# Mutating a minibinder against a Streptomyces RidA protein

The target was a RidA family protein from an unclassified Streptomyces.

Target sequence: MTARITRINPDNLHPTPGYHHITVVEAGRTAYLAGQCPLDPAGELVGEADLNAQIDQVAANAVAALTAVDATPQDVVRSVIYVASADAEVLAAAWFRLNDSVLAPAFTTASTLLGVAQLGYPGQLIEVDLTASLG

Starting binder: NKEEEKEKIKKKFRRIMRKLIRRLIRKLKKFDGGDEEAIRKIEITLFEIKYEIKLFLKKIKAVLNQ

Co-folded model of the target and the binder:
Amino acid sequence: MTARITRINPDNLHPTPGYHHITVVEAGRTAYLAGQCPLDPAGELVGEADLNAQIDQVAANAVAALTAVDATPQDVVRSVIYVASADAEVLAAAWFRLNDSVLAPAFTTASTLLGVAQLGYPGQLIEVDLTASLG
Amino acid sequence: NKEEEKEKIKKKFRRIMRKLIRRLIRKLKKFDGGDEEAIRKIEITLFEIKYEIKLFLKKIKAVLNQ
């Protein structure tokens, strides 16, 4: 019996802070989520100039989007995190806060963390792009 | 000056480390040995502690090399 999702850290690649280098997914249905932004249901930014508040809102929004397709963060097979900052310390803080959030299991998978100059919504400091396996 | 800069770095490090150590102790007190997600959360806290120590040493070395 083959697991639907398999996560692999080969011994000859660097140790990771919680993600896996490789995620292998059996054929099935795939959900591609739009990048989740720190907006409330009315489309207003939550946490102006407050990265931590924006992270928490993005995590909640991502869980809501996963729930809409009967998925959980454990079903995530790919994640990309965009942080509007050139400061590696800010990026690290975002990683660790996300990994201590309700969305934390989504970051066990193949993950990418990037600093970017600007995100799409005014005042937006973080965006999280997820792909989930539905089976 | 160097001494003021070093003291600012040390103060911030101590504050961050106190928060992380309290978080680690809380997670260890709740841990009962059977949950992979709980193990991962402990491991993530350890990675963060290690990261902060490395960053602190890097910043101190940078001040010493001025």

All structures and binding outcomes here are computed predictions, and none came from an assay.

## Around the target's Pro17 and Asp100

Trial 1 put glutamine in place of the binder's Lys27, which formed a salt bridge with target Asp100, and histidine in place of Phe47, which lay against target Thr16, Pro17 and Phe96. The variant ranked lower than the starting design, which remained the reference. His47 hydrogen-bonded to the Thr16 backbone, but that probably could not offset the lost salt bridge and a less hydrophobic ring.

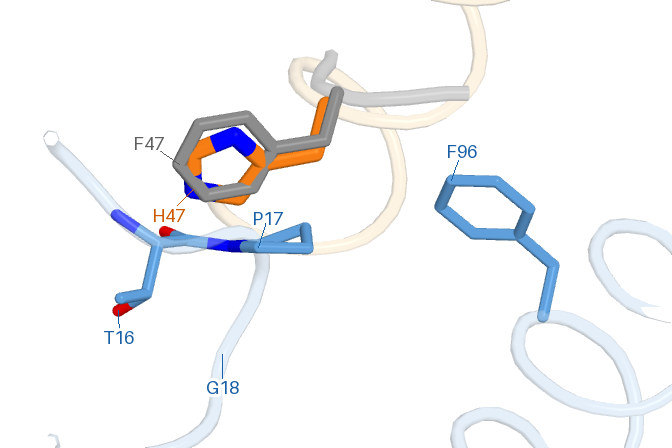
Histidine in place of Phe47 near target Thr16, Pro17 and Phe96, with the old side chain gray, the new orange and target residues blue. The close-ups each come from a single predicted structure, whose polar contacts are dashed; the description keeps to bonds found in a majority of the models.

Trial 2 tried tryptophan in place of Phe47 and lysine in place of Asp32, a loop residue without steady target contact. The design was predicted to bind more tightly and became the reference. Trp47 covered target Pro15, Thr16 and Pro17 and hydrogen-bonded to the Thr16 backbone, though it left Phe96. A broad indole plausibly suited this proline-rich loop; Lys32 made no lasting contact.

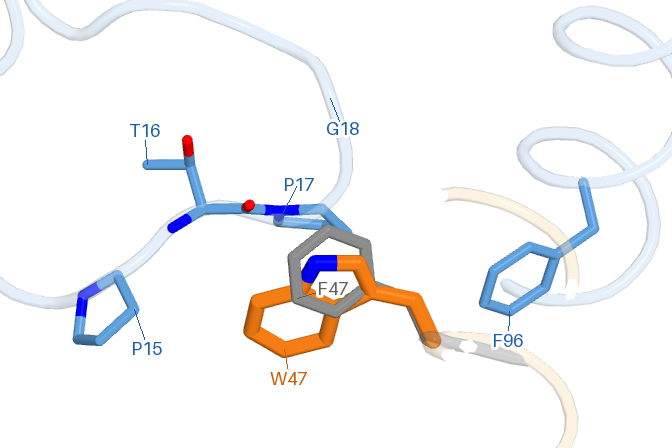
Tryptophan in place of Phe47, with target Pro15 to Gly18 and Phe96.

Trial 3 introduced isoleucine in place of Arg40 and tyrosine in place of Lys41. Arg40 had hydrogen-bonded to target Asn99 and the backbones of Gly18, Ala104 and Phe107, while Lys41 only grazed the target. The modelled interaction got much weaker. Tyr41 settled against target Ala104, but Ile40 merely brushed Thr108, and its hydrocarbon side chain could not replace arginine's hydrogen bonds, the likely cost.

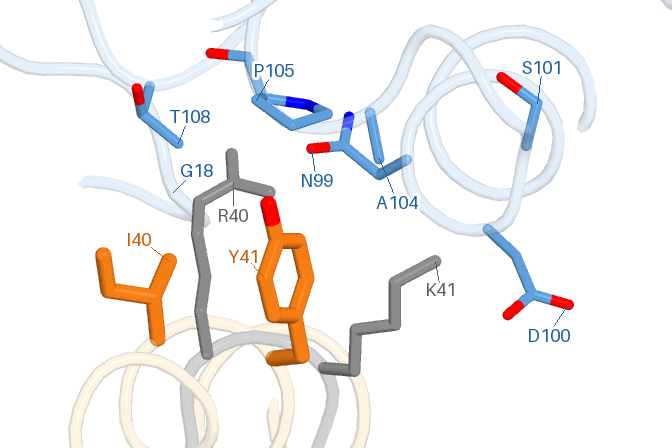
Isoleucine in place of Arg40 and tyrosine in place of Lys41, near target Gly18, Asn99, Ala104 and Thr108.

Trial 4 used lysine in place of Arg23 and leucine in place of Lys41, both only lightly touching the target around Asp100. It ranked higher, and both mutations were carried forward. Lys23 formed a salt bridge with Asp100, a plausible source of the gain, while Leu41 stayed marginal. The binder's Ile44 also reached target Gly18, and Trp47 reached Phe96.

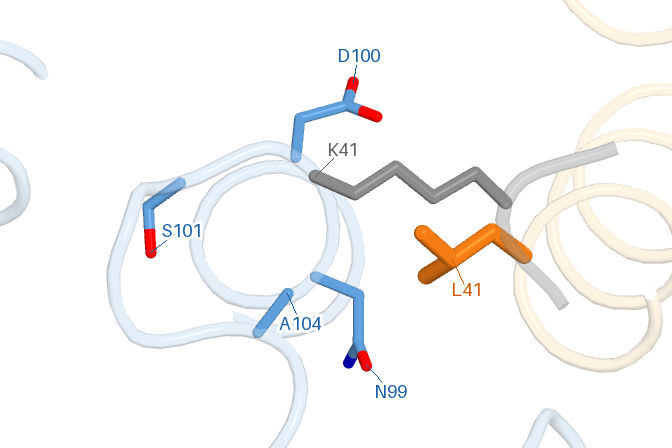
Leucine in place of Lys41, beside target Asn99, Asp100, Ser101 and Ala104.

Trial 5 placed isoleucine where Glu37 had rested on target Pro105, and valine in place of Leu55, which leaned on target Glu89. The design was predicted to bind more weakly. Ile37 only skimmed target Gln74 and Val55 hardly reached Glu89, suggesting that the shorter, branched side chains loosened both ends of the interface.

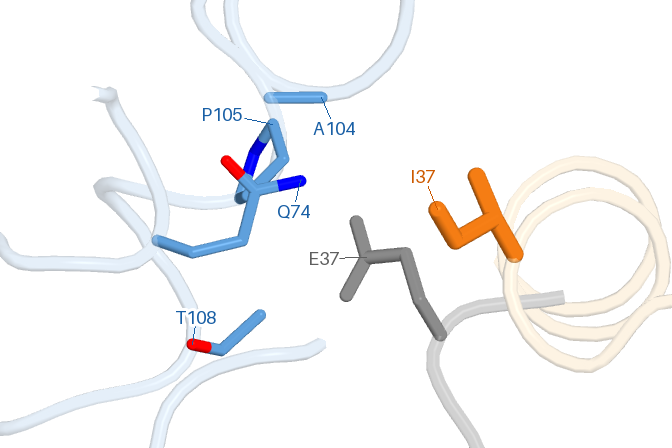
Isoleucine in place of Glu37, with target Gln74, Ala104, Pro105 and Thr108.

Trial 6 combined arginine in place of Lys27, a partner of target Asp100, with isoleucine in place of Leu28 and glycine in place of Glu43, neither in steady contact. The modelled interaction got stronger, and this became the reference. Arg27 kept the salt bridge and the other two remained off the target. Arginine's forked tip can pair well with a carboxylate, but the contacts did not explain the gain.

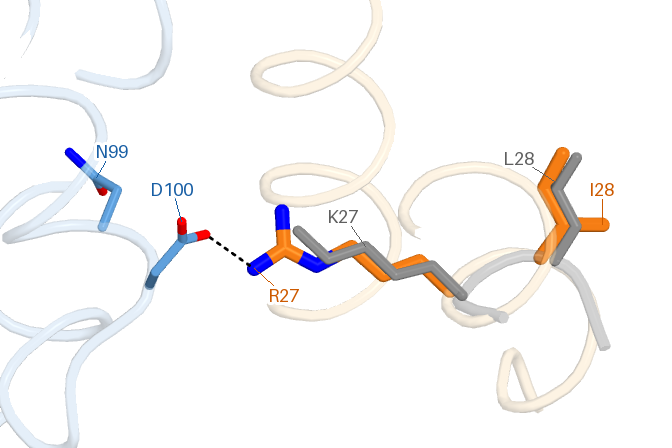
Arginine in place of Lys27 and isoleucine in place of Leu28, near target Asn99 and Asp100.

## Binder position 55 and the periphery

Trial 7 had glutamine in place of Glu36, which made no stable contact, and alanine in place of Leu55, the neighbour of target Glu89. It ranked far lower. Ala55 scarcely met Glu89, perhaps because a methyl group could not span the gap, though Gln36 may also have mattered without touching the target.

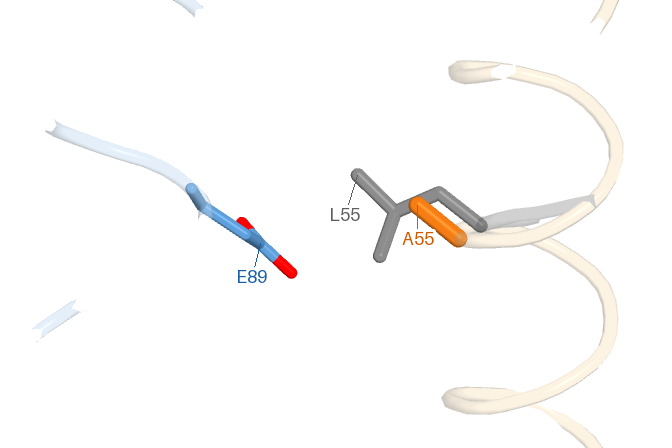
Alanine in place of Leu55, opposite target Glu89.

Trial 8 changed two residues lacking steady target contact, with leucine in place of Phe31 and methionine in place of Ile60. Predicted binding was much weaker. Neither new residue engaged the target, and the binder's Lys23 even gained packing against target Asp100. Disturbed packing within the binder was one possible cause.

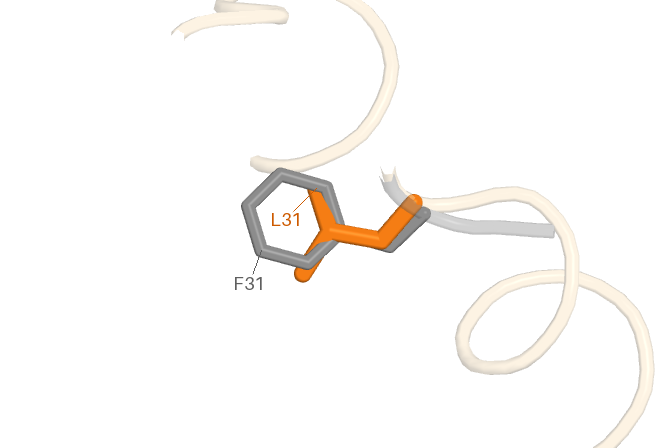
Leucine in place of Phe31, with no target residue close enough to draw.

Trial 9 paired leucine in place of the outlying Phe31 with alanine in place of Leu55, beside target Glu89. This variant, too, ranked far below the reference. Ala55 again gave up most of its contact, but either mutation could have been responsible.

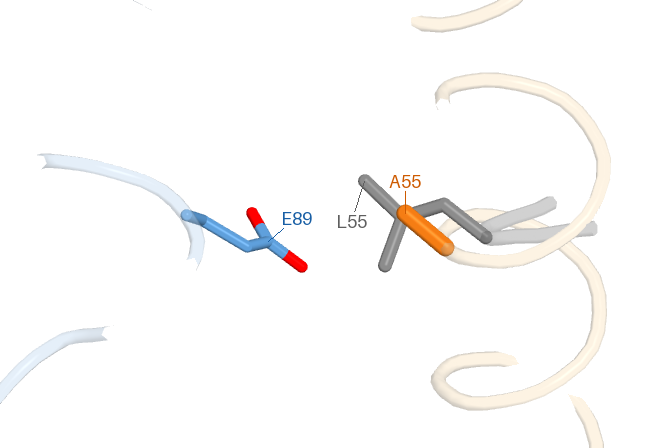
Alanine in place of Leu55, with target Glu89.

Trial 10 joined leucine in place of Phe31, alanine in place of Leu55 and methionine in place of Ile60; of the old residues, only Leu55 touched the target. The modelled interaction weakened greatly. Contact with target Glu89 thinned once more. Leu31 was common to trials 8 to 10, making it a suspect, although it was never tested alone.

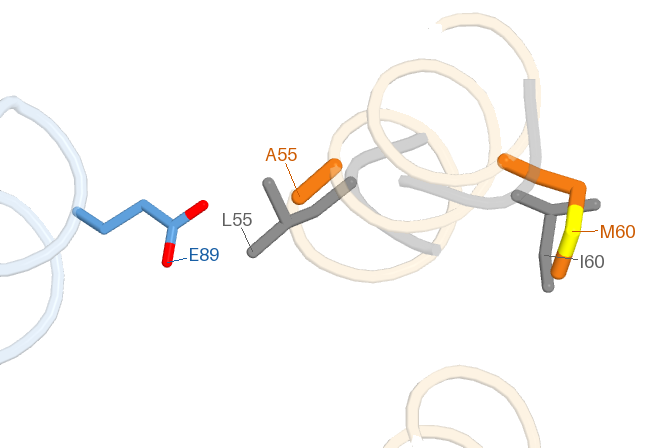
Alanine in place of Leu55 and methionine in place of Ile60, near target Glu89.

## Facing the target's Glu89 and Phe96

Trial 11 brought arginine in place of the non-contacting Lys11, valine in place of Leu55 by target Glu89, and methionine in place of Ile44, which nestled among target Pro17, Gly18, Phe96 and Asn99. The design was predicted to bind much more weakly. Met44 and the binder's Arg40 both lost Gly18, Val55 drew back from Glu89, and the binder's Glu48 came close to the like-charged target Asp100. Flexible methionine may have seated the helix less well.

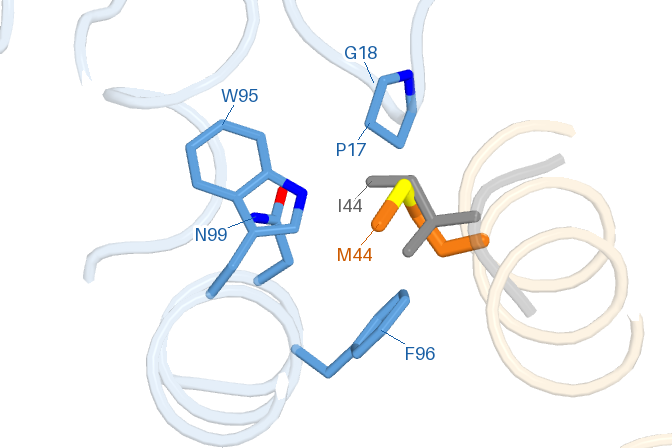
Methionine in place of Ile44, among target Pro17, Gly18, Trp95, Phe96 and Asn99.

Trial 12 tested alanine in place of Ile44, asparagine in place of Glu48 and leucine in place of Lys59. The first two had touched target Phe96, and Lys59 had paired with target Glu89. It ranked far lower, and no reliable binding position emerged. Shrinking central side chains while removing a salt bridge probably left too little to hold the helix.

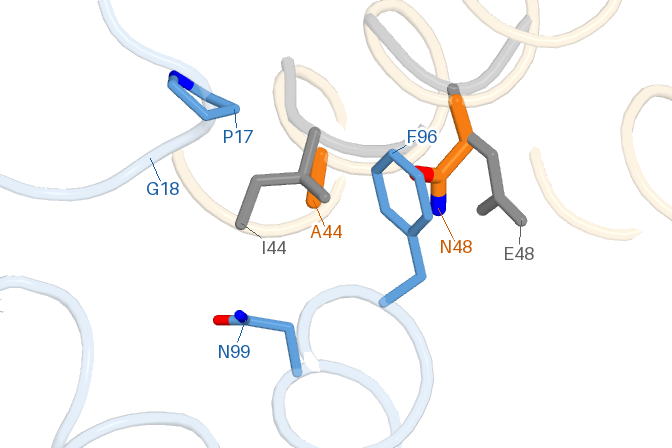
Alanine in place of Ile44 and asparagine in place of Glu48, laid onto the reference pose beside target Pro17, Gly18, Phe96 and Asn99.

Trial 13 put glutamine in place of both Glu5 and Glu36, neither steadily touching the target. The modelled interaction became far weaker. The glutamines stayed off the target, and the binder's Glu37 lost target Pro105, too little to explain the drop. Gln36 had also appeared in trial 7, so the lost charge might have mattered to the binder itself.

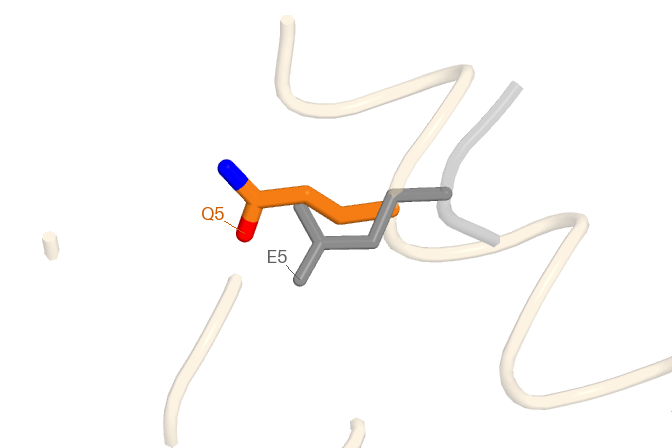
Glutamine in place of Glu5, with no target residue within drawing range.

Trial 14 used lysine in place of Tyr51, which covered target Ala92 and Phe96, and phenylalanine in place of Leu55, next to target Glu89. The pair ranked much lower. Phe55 spread over target Ala88, Glu89 and Ala92, but Lys51 kept only Phe96, and the binder's Glu52 approached the negative Glu89. With Arg40 also leaving target Gly18, the helix seemed to have shifted.

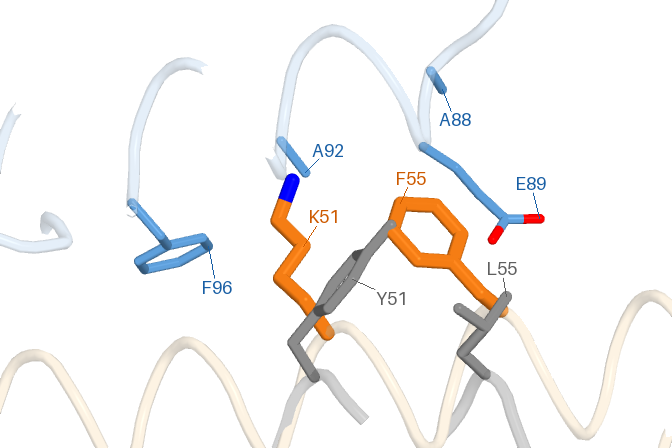
Lysine in place of Tyr51 and phenylalanine in place of Leu55, against target Ala88, Glu89, Ala92 and Phe96.

Trial 15 restored arginine in place of Lys23, which bridged to target Asp100, and put alanine in place of Tyr51 over target Ala92 and Phe96. It was predicted to bind far more weakly, and its placement was uncertain. Earlier designs had accommodated Arg23, so losing the aromatic cover was the likelier cause.

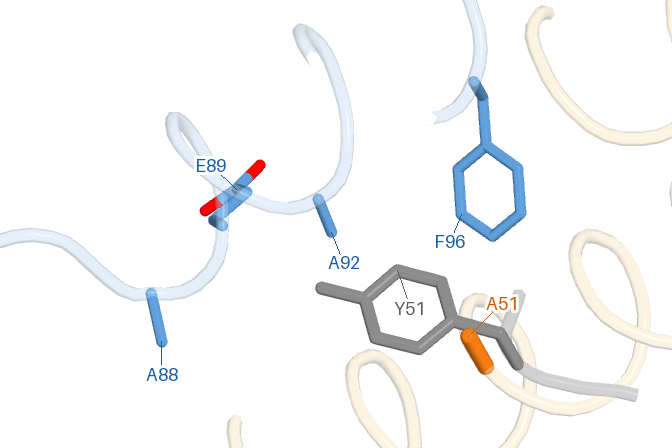
Alanine in place of Tyr51, facing target Ala88, Glu89, Ala92 and Phe96.

Trial 16 introduced leucine in place of Glu48, against target Phe96, and arginine in place of Lys59, paired with target Glu89. The modelled interaction was much weaker. Both contacts survived and others formed, but the binder's Trp47 lost target Pro15, Thr16 and Phe96. The added hydrophobic contact may have come at the price of unseating the tryptophan.

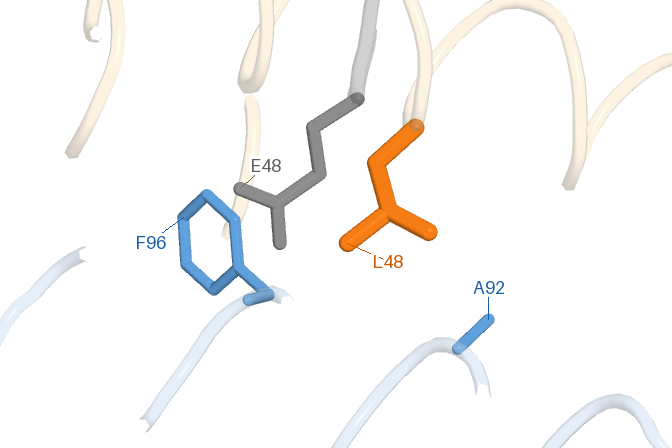
Leucine in place of Glu48, near target Ala92 and Phe96.

## Along the target loop from Pro15 to Gly18

Trial 17 tried isoleucine in place of Arg40, then hydrogen-bonded to target Gly18, Asn99 and Ala104, and tryptophan in place of Glu48, on target Phe96. The variant ranked far lower and could not be placed confidently. As in trial 3, the arginine's bonds were probably missed, and Trp48 may have added crowding.

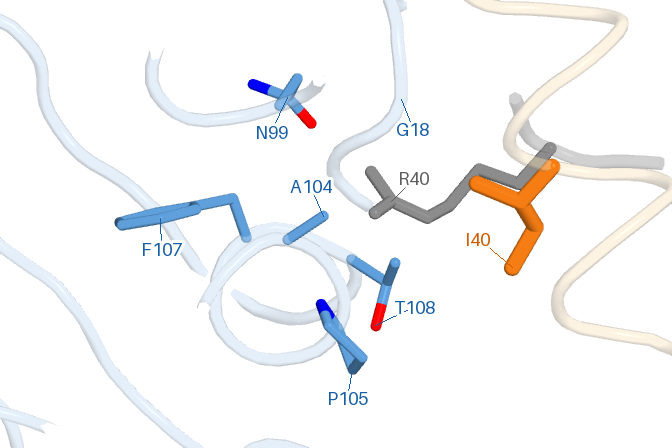
Isoleucine in place of Arg40, with target Gly18, Asn99, Ala104, Phe107 and Thr108.

Trial 18 had arginine in place of Glu37, on target Pro105, and tyrosine in place of the hydrogen-bonding Arg40. Binding was predicted to be much weaker, with no dependable pose. A single hydroxyl presumably could not match arginine's several donors, nor did a nearby arginine appear to compensate.

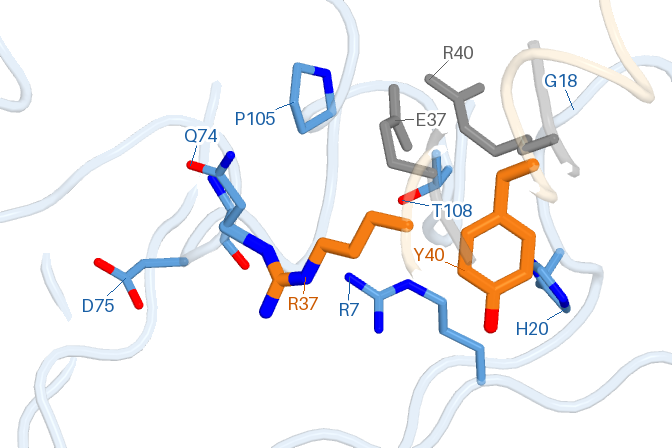
Tyrosine in place of Arg40 and arginine in place of Glu37, near target Gly18, Gln74, Pro105 and Thr108.

Trial 19 put leucine in place of Trp47, which spanned target Pro15 to Pro17 and Phe96, and lysine in place of Leu55, by target Glu89. It ranked far lower, leaving the binding position unresolved. Leucine likely covered too little of the loop, and any attraction between Lys55 and Glu89 seemed insufficient.

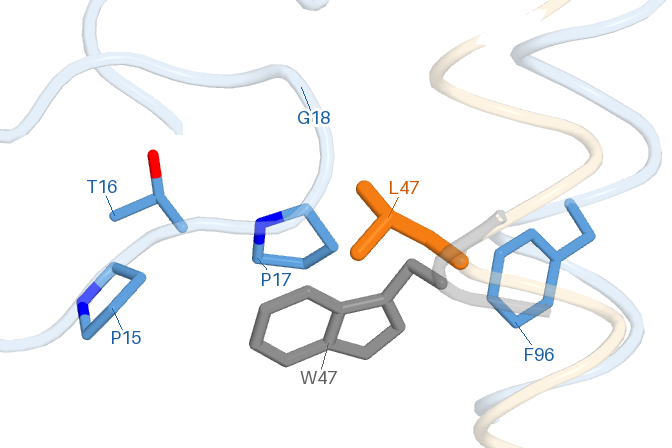
Leucine in place of Trp47, beside target Pro15 to Gly18 and Phe96.

## The interface as a whole

The best design came from trial 6 and ranked far higher than the start, with a confidently predicted interface. It carried Lys23, Arg27, Ile28, Lys32, Leu41, Gly43 and Trp47.

Final binder: NKEEEKEKIKKKFRRIMRKLIRKLIRRIKKFKGGDEEAIRLIGITLWEIKYEIKLFLKKIKAVLNQ

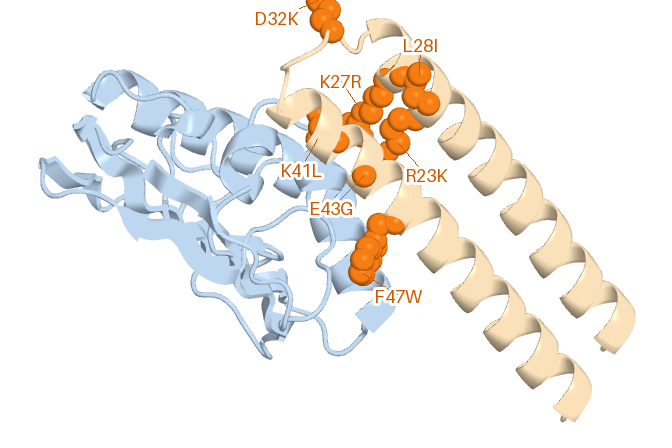
The final complex, with the target pale blue, the binder pale orange and side chains differing from the start as orange spheres.

The predictions favored a hydrophobic centre on the binder's second helix: branched Ile44 among target Pro17, Gly18, Phe96 and Asn99, broad Trp47 on the proline-rich loop, and aromatic Tyr51 over target Ala92 and Phe96. They also favored arginine at binder position 40, donating hydrogen bonds to target Asn99 and the Gly18 and Ala104 backbones. Positive side chains suited the acidic flanks, with the binder's Lys23 and Arg27 at target Asp100 and its Lys59 at target Glu89. The binder's Glu37, Glu48 and Leu55 supplied further packing.

Since mutations always came in groups, the cautions are inferences. The predictions argued against replacing Arg40, shrinking binder positions 44, 47, 51 or 55, and adding hydrophobic bulk at 48. They also argued against assuming that binder residues away from the target, such as Phe31 and Glu36, were free to change.